Biochemist: The target is a polymerase nucleotidyl transferase domain-containing protein from Aminivibrio, possibly just one domain of it, and we start with a 71-residue minibinder.

Target: MTAQRPVEDKKTIFATLETVRNDLSTLGVVSIGLFGSFARGEQNDESDVDLLVEFEEEKRTFDNFMDLAFLLESLFGRKVEIITPEAMSPYILPTVLKEVELFHVAA

Starting binder: EERRRRRFFSRATIEQMFDLLIDYLLERIDEDPSLLDYLAAAKRVRERFRRGELDAEEAIDFIRSVYRELR

Modelled complex:
């Protein structure tokens, strides 16, 4: 594969996730929610890609999380925040849920 | 690409990587007591990272090396 240029907007992020839908399914990913500056259209050259990731319960393992993290880092060419709902602060989660845009892996 | 590669994971993601690594080791320590050294190291390195004694790249390098060793 060629070197990945940094993703510039949410349209590119969702298009990229579509290309690896089967890989995401194999890792047990149920959904990926985009939040933060990219979800709001406020991103700049320093912005992280902020992702709320839901795994199937039995698939939220060290191996699958690491494999997902390395996959997304290679695809987006930016600093990535990958966090699961159970690890997110209960004080922050409601705000995130108001702006999140979801990519659903399974039909 | 090598030493010049910038890190691409947030602090929150690295914290999750540590938590999951420690859970992985704890689940298997009874079957393989040699993992005790990895468990002790992971807890120690996580604490140093939390205290700001390690940066993100150093933390990721540790986690990656353990991940490769255990596979």
């Amino acid at each position: 594969m060629t070197a990945q240029r940094p993703v510039e907007d949410k349209k590119t992020i969702f298009a990229t996730l579509e290309t690896v839908r089967n890989d995401l399914s194999t890792l047990g990913v149920v959904s990926i929610g985009l939040f933060g500056s990219f979800a709001r259209g406020e991103q700049n050259d320093e912005s992280d890609v902020d992702l709320l990731v839901e795994f199937e319960e039995e698939k939220r393992t060290f191996d699958n999380f690491m494999d997902l993290a390395f996959l997304l880092e290679s695809l987006f060419g930016r600093k990535v925040e990958i966090i699961t709902p159970e690890a997110m602060s209960p004080y922050i989660l409601p705000t995130v849920l108001k702006e999140v845009e979801l990519f659903h892996v399974a039909a | 690409e090598e030493r010049r590669r910038r890190r691409f994971f947030s602090r929150a993601t690295i914290e999750q990587m540590f938590d999951l690594l420690i859970d992985y080791l704890l689940e298997r320590i009874d079957e393989d007591p040699s993992l005790l050294d990895y468990l002790a190291a992971a807890k120690r390195v996580r604490e140093r990272f939390r205290r700001g004694e390690l940066d993100a790249e150093e933390a990721i390098d540790f986690i990656r090396s353990v991940y490769r060793e255990l596979r």

What does the site look like?

Structural biologist: The target offers a helical hydrophobic patch of Phe62, Phe65, Met66 and Phe70, bordered by acidic Asp63, Asp67 and Glu73 and a strand running from Val80 to Ile83. The binder meets it with an opening loop and its first and third helices. All the structures and binding effects we discuss are computed, not measured.

Biochemist: I only have budget for variants that improve binding. Does Phe8Leu in the binder qualify?

Structural biologist: It qualifies; predicted binding goes up. In the opening loop, phenylalanine lies against target Glu73 and Lys79 and makes a backbone hydrogen bond with Val80. Leucine retains only the Lys79 contact here, so the contacts don't explain the gain. This variant becomes the parent, the best design so far, on which we build.

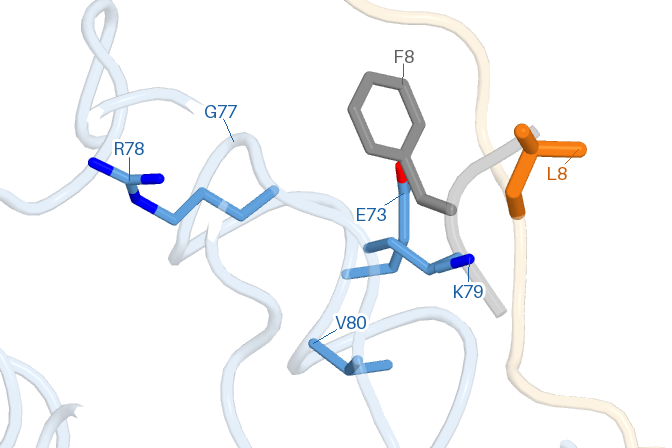
Phe8Leu, with the old side chain gray, the new one orange, and target residues including Glu73, Lys79 and Val80 blue. Throughout, dashed lines are the polar contacts of just the one model drawn; only those that persist from model to model count as bonds in the text.

Biochemist: Does Gln16Phe leave affinity intact?

Structural biologist: No, predicted affinity drops. Gln16, in the first helix, touches target Phe65, Thr84 and Ala87 and hydrogen-bonds to Thr84. Phenylalanine loses the Thr84 interactions, while binder Thr13 and Met17 lose contact with target Phe65. Despite gains elsewhere, the rigid ring may disturb local packing. We keep glutamine.

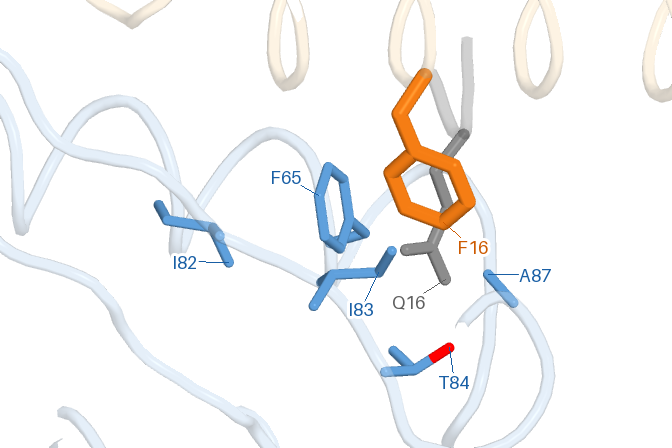
Gln16Phe beside target Phe65, Thr84 and Ala87.

Biochemist: What happens to binding if we go with Leu20Phe?

Structural biologist: It is predicted to improve. This first-helix leucine rests against target Phe62 and Phe65. Phenylalanine keeps both and also reaches target Arg60 and Thr61, so the larger side chain probably covers the patch more fully. Phe20 joins the parent.

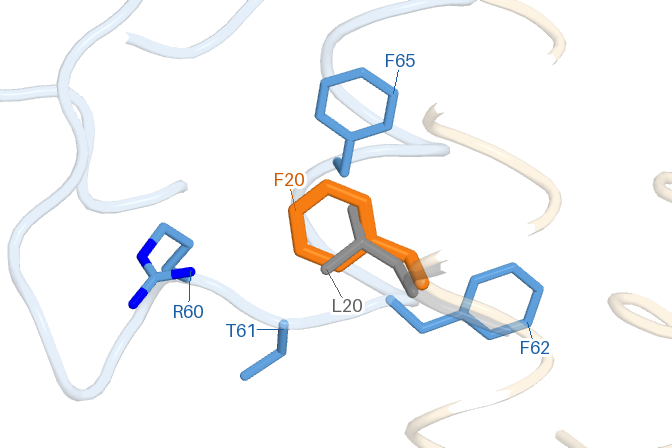
Leu20Phe with target Arg60, Thr61, Phe62 and Phe65.

Biochemist: Should Met17Ser be avoided?

Structural biologist: Yes, modelled binding drops sharply. Methionine extends from the first helix onto target Phe65 and Met66, whereas serine only grazes Phe62 and Phe65. A short polar group likely leaves that greasy surface poorly covered. Met17 stays.

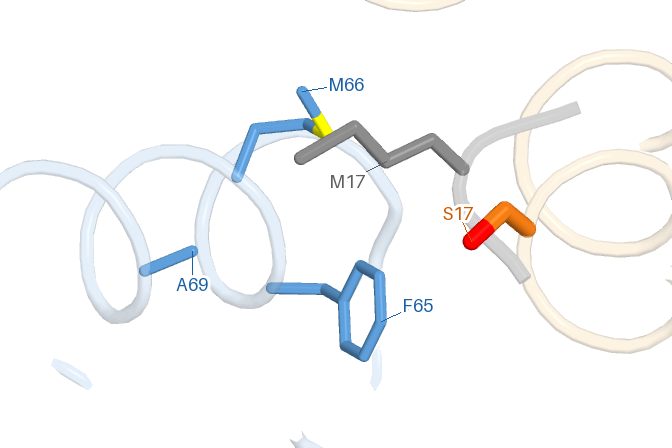
Met17Ser near target Phe65, Met66 and Ala69.

Biochemist: Following Tyr24His, how does the binder compare with the parent?

Structural biologist: It is predicted to bind better. Both rings, farther along the first helix, lean on target Phe62. The smaller one may fit more comfortably, though the unchanged contact offers no clear explanation. We carry His24 forward.

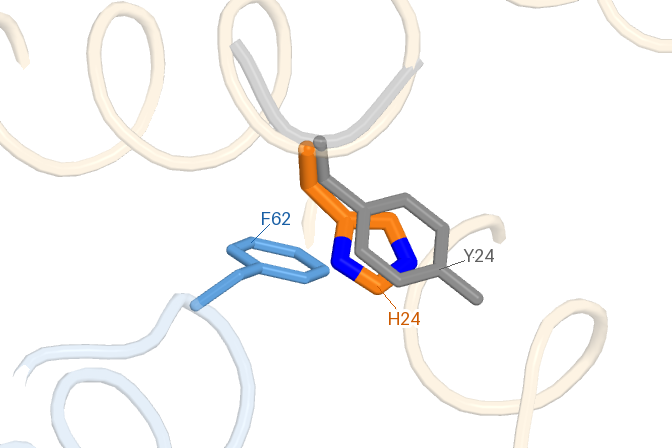
Tyr24His next to target Phe62.

Biochemist: True or false: His24Val makes it a weaker binder.

Structural biologist: True, it becomes weaker in the prediction. Valine still touches target Phe62, but binder Tyr67 loses contact with target Phe70. A flat ring may suit this spot better than branched valine, which is also less favorable in helices. Histidine remains.

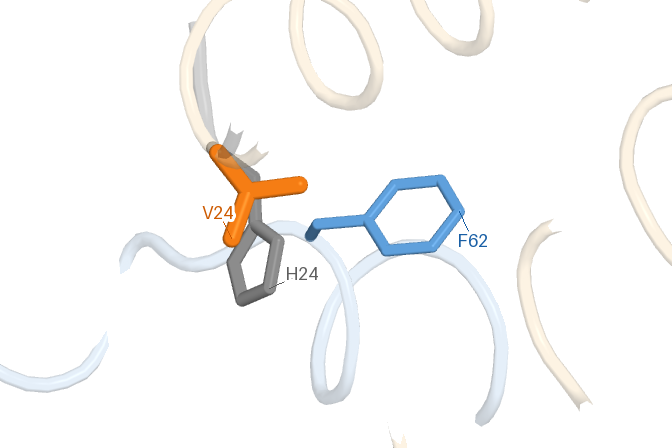
His24Val next to target Phe62.

Biochemist: Does Arg4Gln earn a place in my budget?

Structural biologist: It doesn't; predicted binding is flat. Neither residue makes a lasting target contact from this part of the opening loop, so the charge seems dispensable. The parent is unchanged.

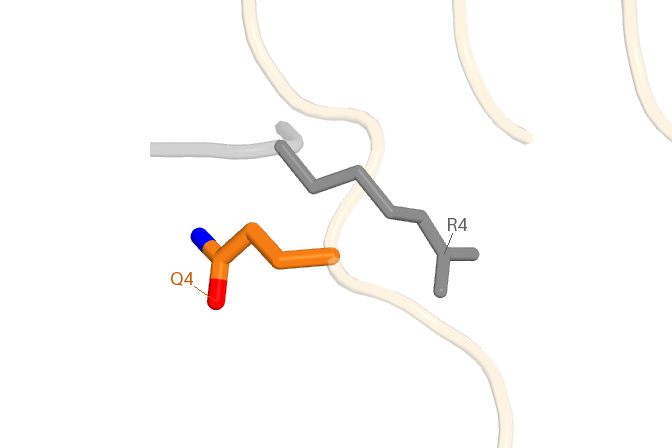
Arg4Gln, with no target residue close enough to draw.

Biochemist: Is affinity preserved with Arg7Ala?

Structural biologist: Yes, computed affinity is about the same. This loop arginine only brushes target Glu73, Gly77 and Lys79, and alanine has no steady partner. There seems little to lose in this parent, but with no gain we keep Arg7.

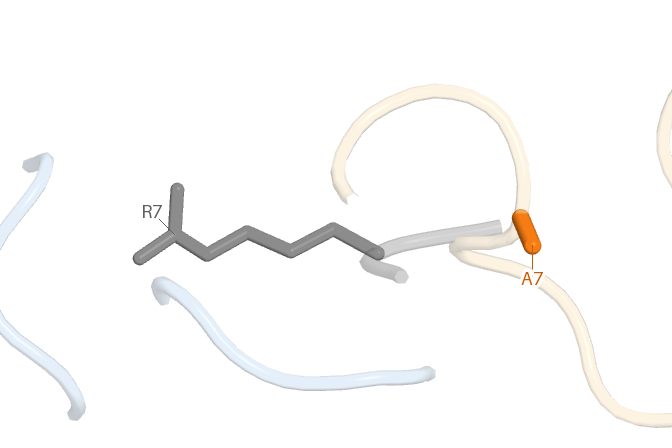
Arg7Ala, with the old binder laid onto the new pose and no target residue near enough to draw.

Biochemist: What happens if we go with Ala12Met?

Structural biologist: Predicted binding gets much weaker. Alanine, early in the first helix, scarcely reaches target Glu81 and Ile83. Methionine settles against Ile83, as does binder Gln16, so contacts alone don't account for the loss. We retain alanine.

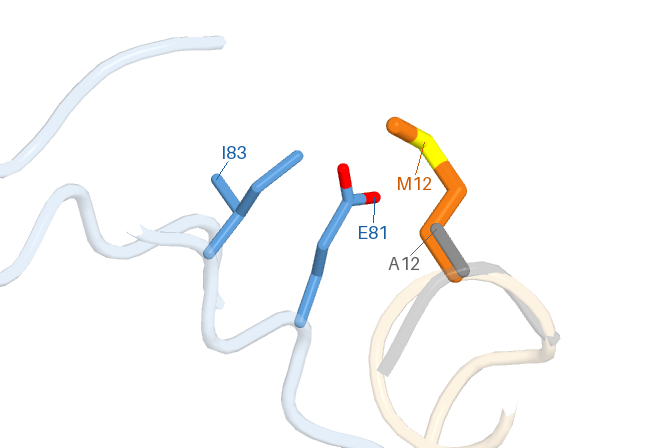
Ala12Met beside target Glu81 and Ile83.

Biochemist: Should Ala12Leu be avoided?

Structural biologist: Yes, predicted binding drops. Leucine presses against target Glu81, which alanine only skims, and binder Gln16 again picks up target Ile83. A larger hydrophobic group may hinder the glutamate's hydration without offering a polar partner. Alanine stays.

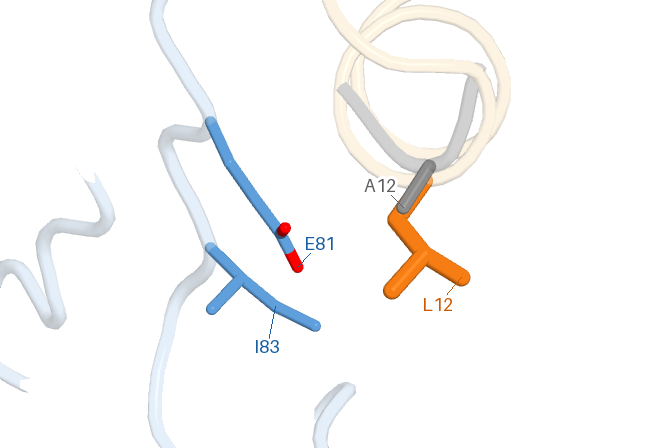
Ala12Leu beside target Glu81 and Ile83.

Biochemist: After Arg71Leu, how does binding compare with the parent's?

Structural biologist: It is predicted to be far worse. The binder's terminal arginine forms a salt bridge with target Asp67, while leucine finds no stable contact. Binder Tyr67 also loses target Phe70. This suggests that a positive partner for Asp67 matters, and we keep Arg71.

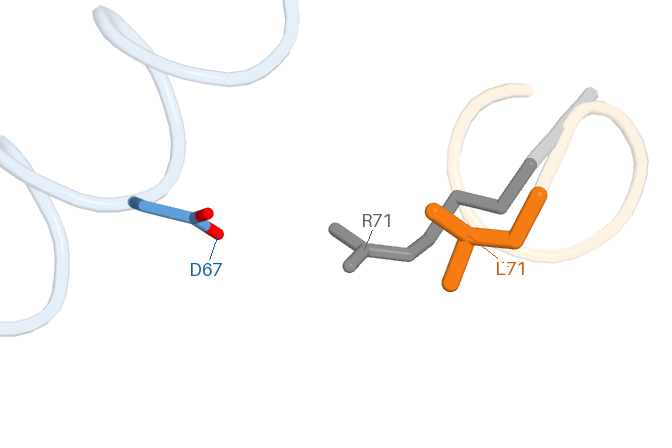
Arg71Leu with target Asp67.

Biochemist: True or false: Phe20Met weakens binding.

Structural biologist: False; modelled binding barely shifts. Methionine reaches the same target residues, Arg60, Thr61, Phe62 and Phe65. Since leucine reaches only the last two, hydrophobic reach may matter more than aromaticity. The parent keeps phenylalanine.

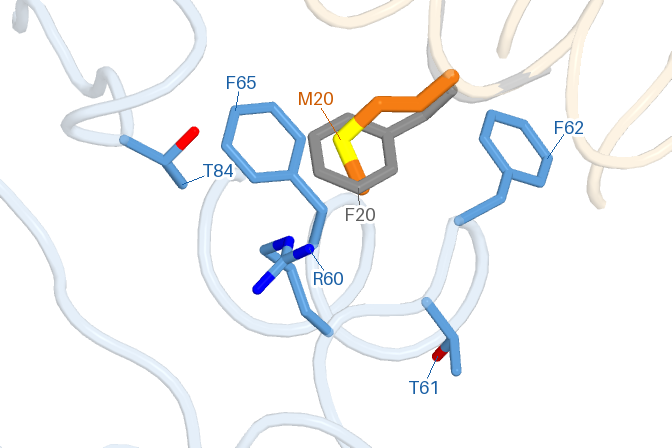
Phe20Met among target Arg60, Thr61, Phe62, Phe65 and Thr84.

Biochemist: Would Ser65Asp qualify for my budget?

Structural biologist: It wouldn't; expected binding is level. Neither residue at this third-helix position steadily engages the target, which probably explains why the added charge is tolerated. Serine stays.

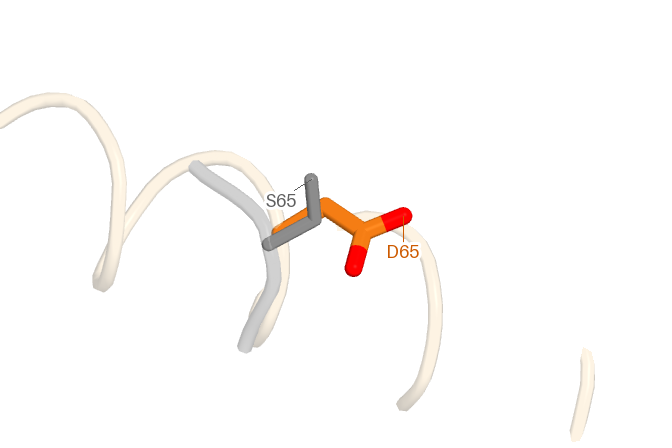
Ser65Asp, with no target residue within drawing range.

Biochemist: Does Tyr67Arg leave affinity where it is?

Structural biologist: No, predicted affinity actually increases. From the third helix, tyrosine touches target Phe62, Asp63, Met66 and Phe70 and hydrogen-bonds to Asp67. Arginine gives up Met66 and Phe70, but forms salt bridges with both aspartates and a hydrogen bond to the Asp63 backbone. Binder Arg71 loses its bridge to target Asp67, while binder Arg7 gains one to target Glu73 and touches Phe70. Better charge pairing is the likely benefit, and Arg67 enters the parent.

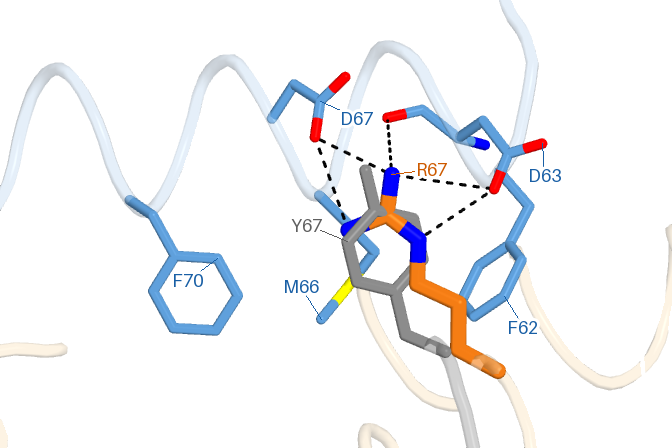
Tyr67Arg with target Phe62, Asp63, Met66, Asp67 and Phe70.

Biochemist: What does Gln16Leu do to binding?

Structural biologist: Nothing really; the prediction is roughly unchanged. Leucine loses the hydrogen bonds to target Thr84, keeps Phe65 and Ala87, and adds Ile83. New packing may offset the lost bonds, which suggests that phenylalanine's problem here is size or shape. We stay with glutamine.

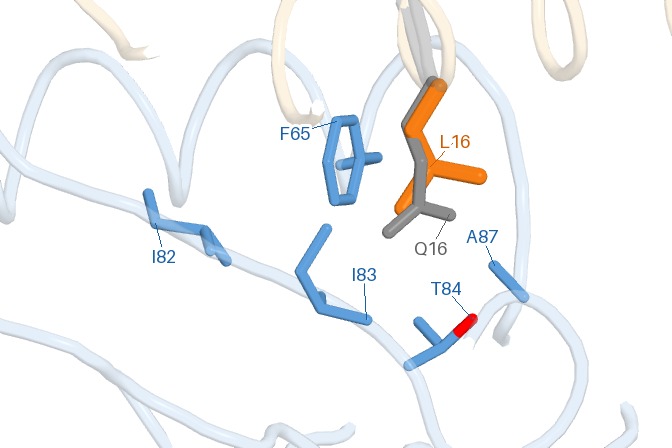
Gln16Leu near target Phe65, Ile83, Thr84 and Ala87.

Biochemist: Should I steer clear of Leu21Trp?

Structural biologist: Yes, computed binding falls. Both residues contact target Phe62 from the first helix. Tryptophan adds bulk without new partners and may crowd the spot, though the contacts don't establish that. Leucine remains.

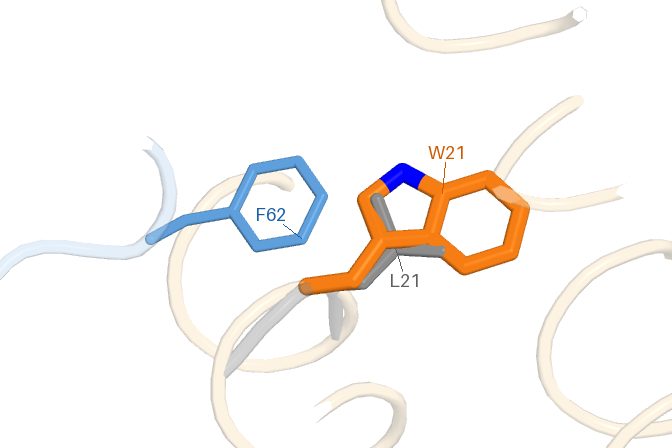
Leu21Trp beside target Phe62.

Biochemist: With Arg64Val, how does the binder compare with the parent?

Structural biologist: It is predicted to bind comparably. Either side chain rests on target Phe70 from the third helix, so arginine probably contributes through its hydrocarbon stem, a role valine can fill. We keep Arg64.

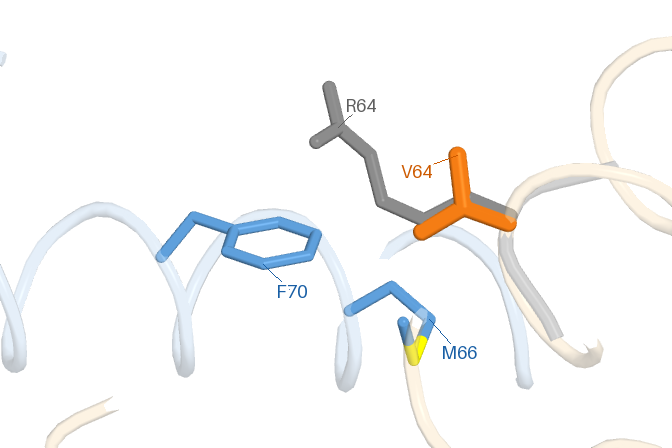
Arg64Val with target Met66 and Phe70.

Biochemist: True or false: Glu31Arg makes a weaker binder.

Structural biologist: False; predicted binding hardly moves. This position late in the first helix has no persistent target contact with either charge, and we leave it as glutamate.

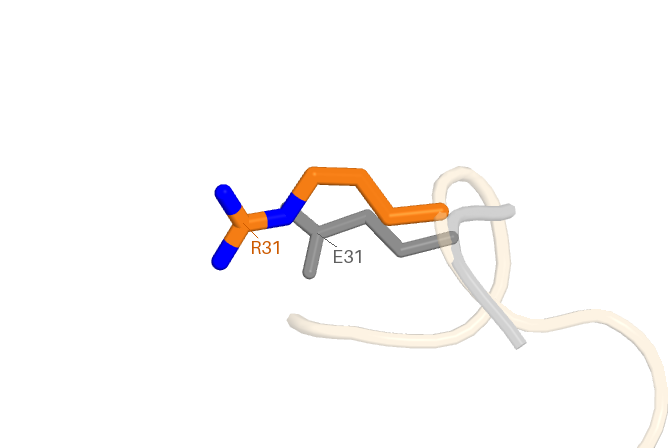
Glu31Arg, with no target residue close enough to show.

Biochemist: Is Ala12Arg an improvement worth my budget?

Structural biologist: It isn't; predicted binding is flat. Arginine turns alanine's glancing contacts into packing against target Glu81 and Ile83, plus a salt bridge to Glu81. That charge pairing may repay a cost of bulk that methionine and leucine cannot. Alanine stays.

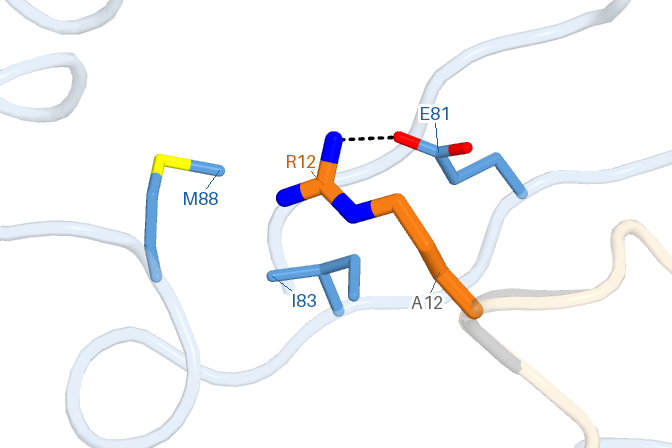
Ala12Arg near target Glu81, Ile83 and Met88.

Biochemist: Which design comes out best overall?

Structural biologist: The one carrying Phe8Leu, Leu20Phe, Tyr24His and Tyr67Arg. Its predicted binding is far better than the starting binder's, and its interface is modelled with confidence.

Final binder: EERRRRRLFSRATIEQMFDFLIDHLLERIDEDPSLLDYLAAAKRVRERFRRGELDAEEAIDFIRSVRRELR

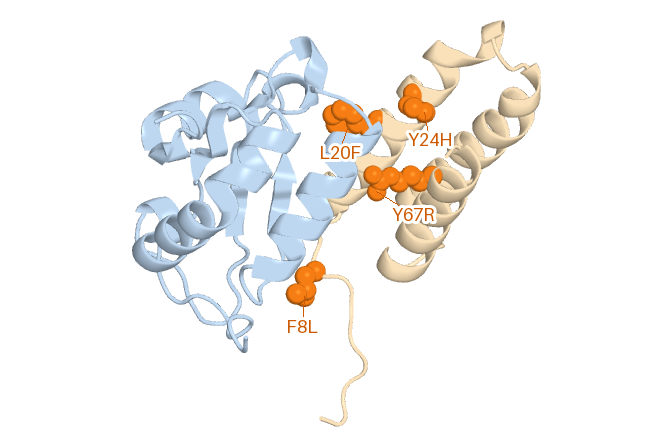
The final complex, with the target pale blue, the binder pale orange, and side chains that differ from the start as orange spheres.

Biochemist: So what does this target want from a binder?

Structural biologist: The predictions favor hydrophobic cover over target Phe62, Phe65 and Met66. On the binder, that means methionine at 17, phenylalanine or methionine at 20 and leucine at 21, with histidine alongside at 24. They also favor a positive charge facing the target's aspartates, supplied in the final design by binder Arg67. Leucine is preferred to phenylalanine at binder position 8, while 16 accepts glutamine or leucine and 64 accepts arginine or valine. Binder Phe9, Ile60 and Ile63 add packing, and Ser10 and Thr13 hydrogen-bond to the target's strand, though no variant tests these.

The predictions argue against serine at binder position 17, methionine or leucine at 12, phenylalanine at 16, tryptophan at 21 and valine at 24, and against removing the only salt bridge to target Asp67. Changing charges away from the interface brings no expected gain.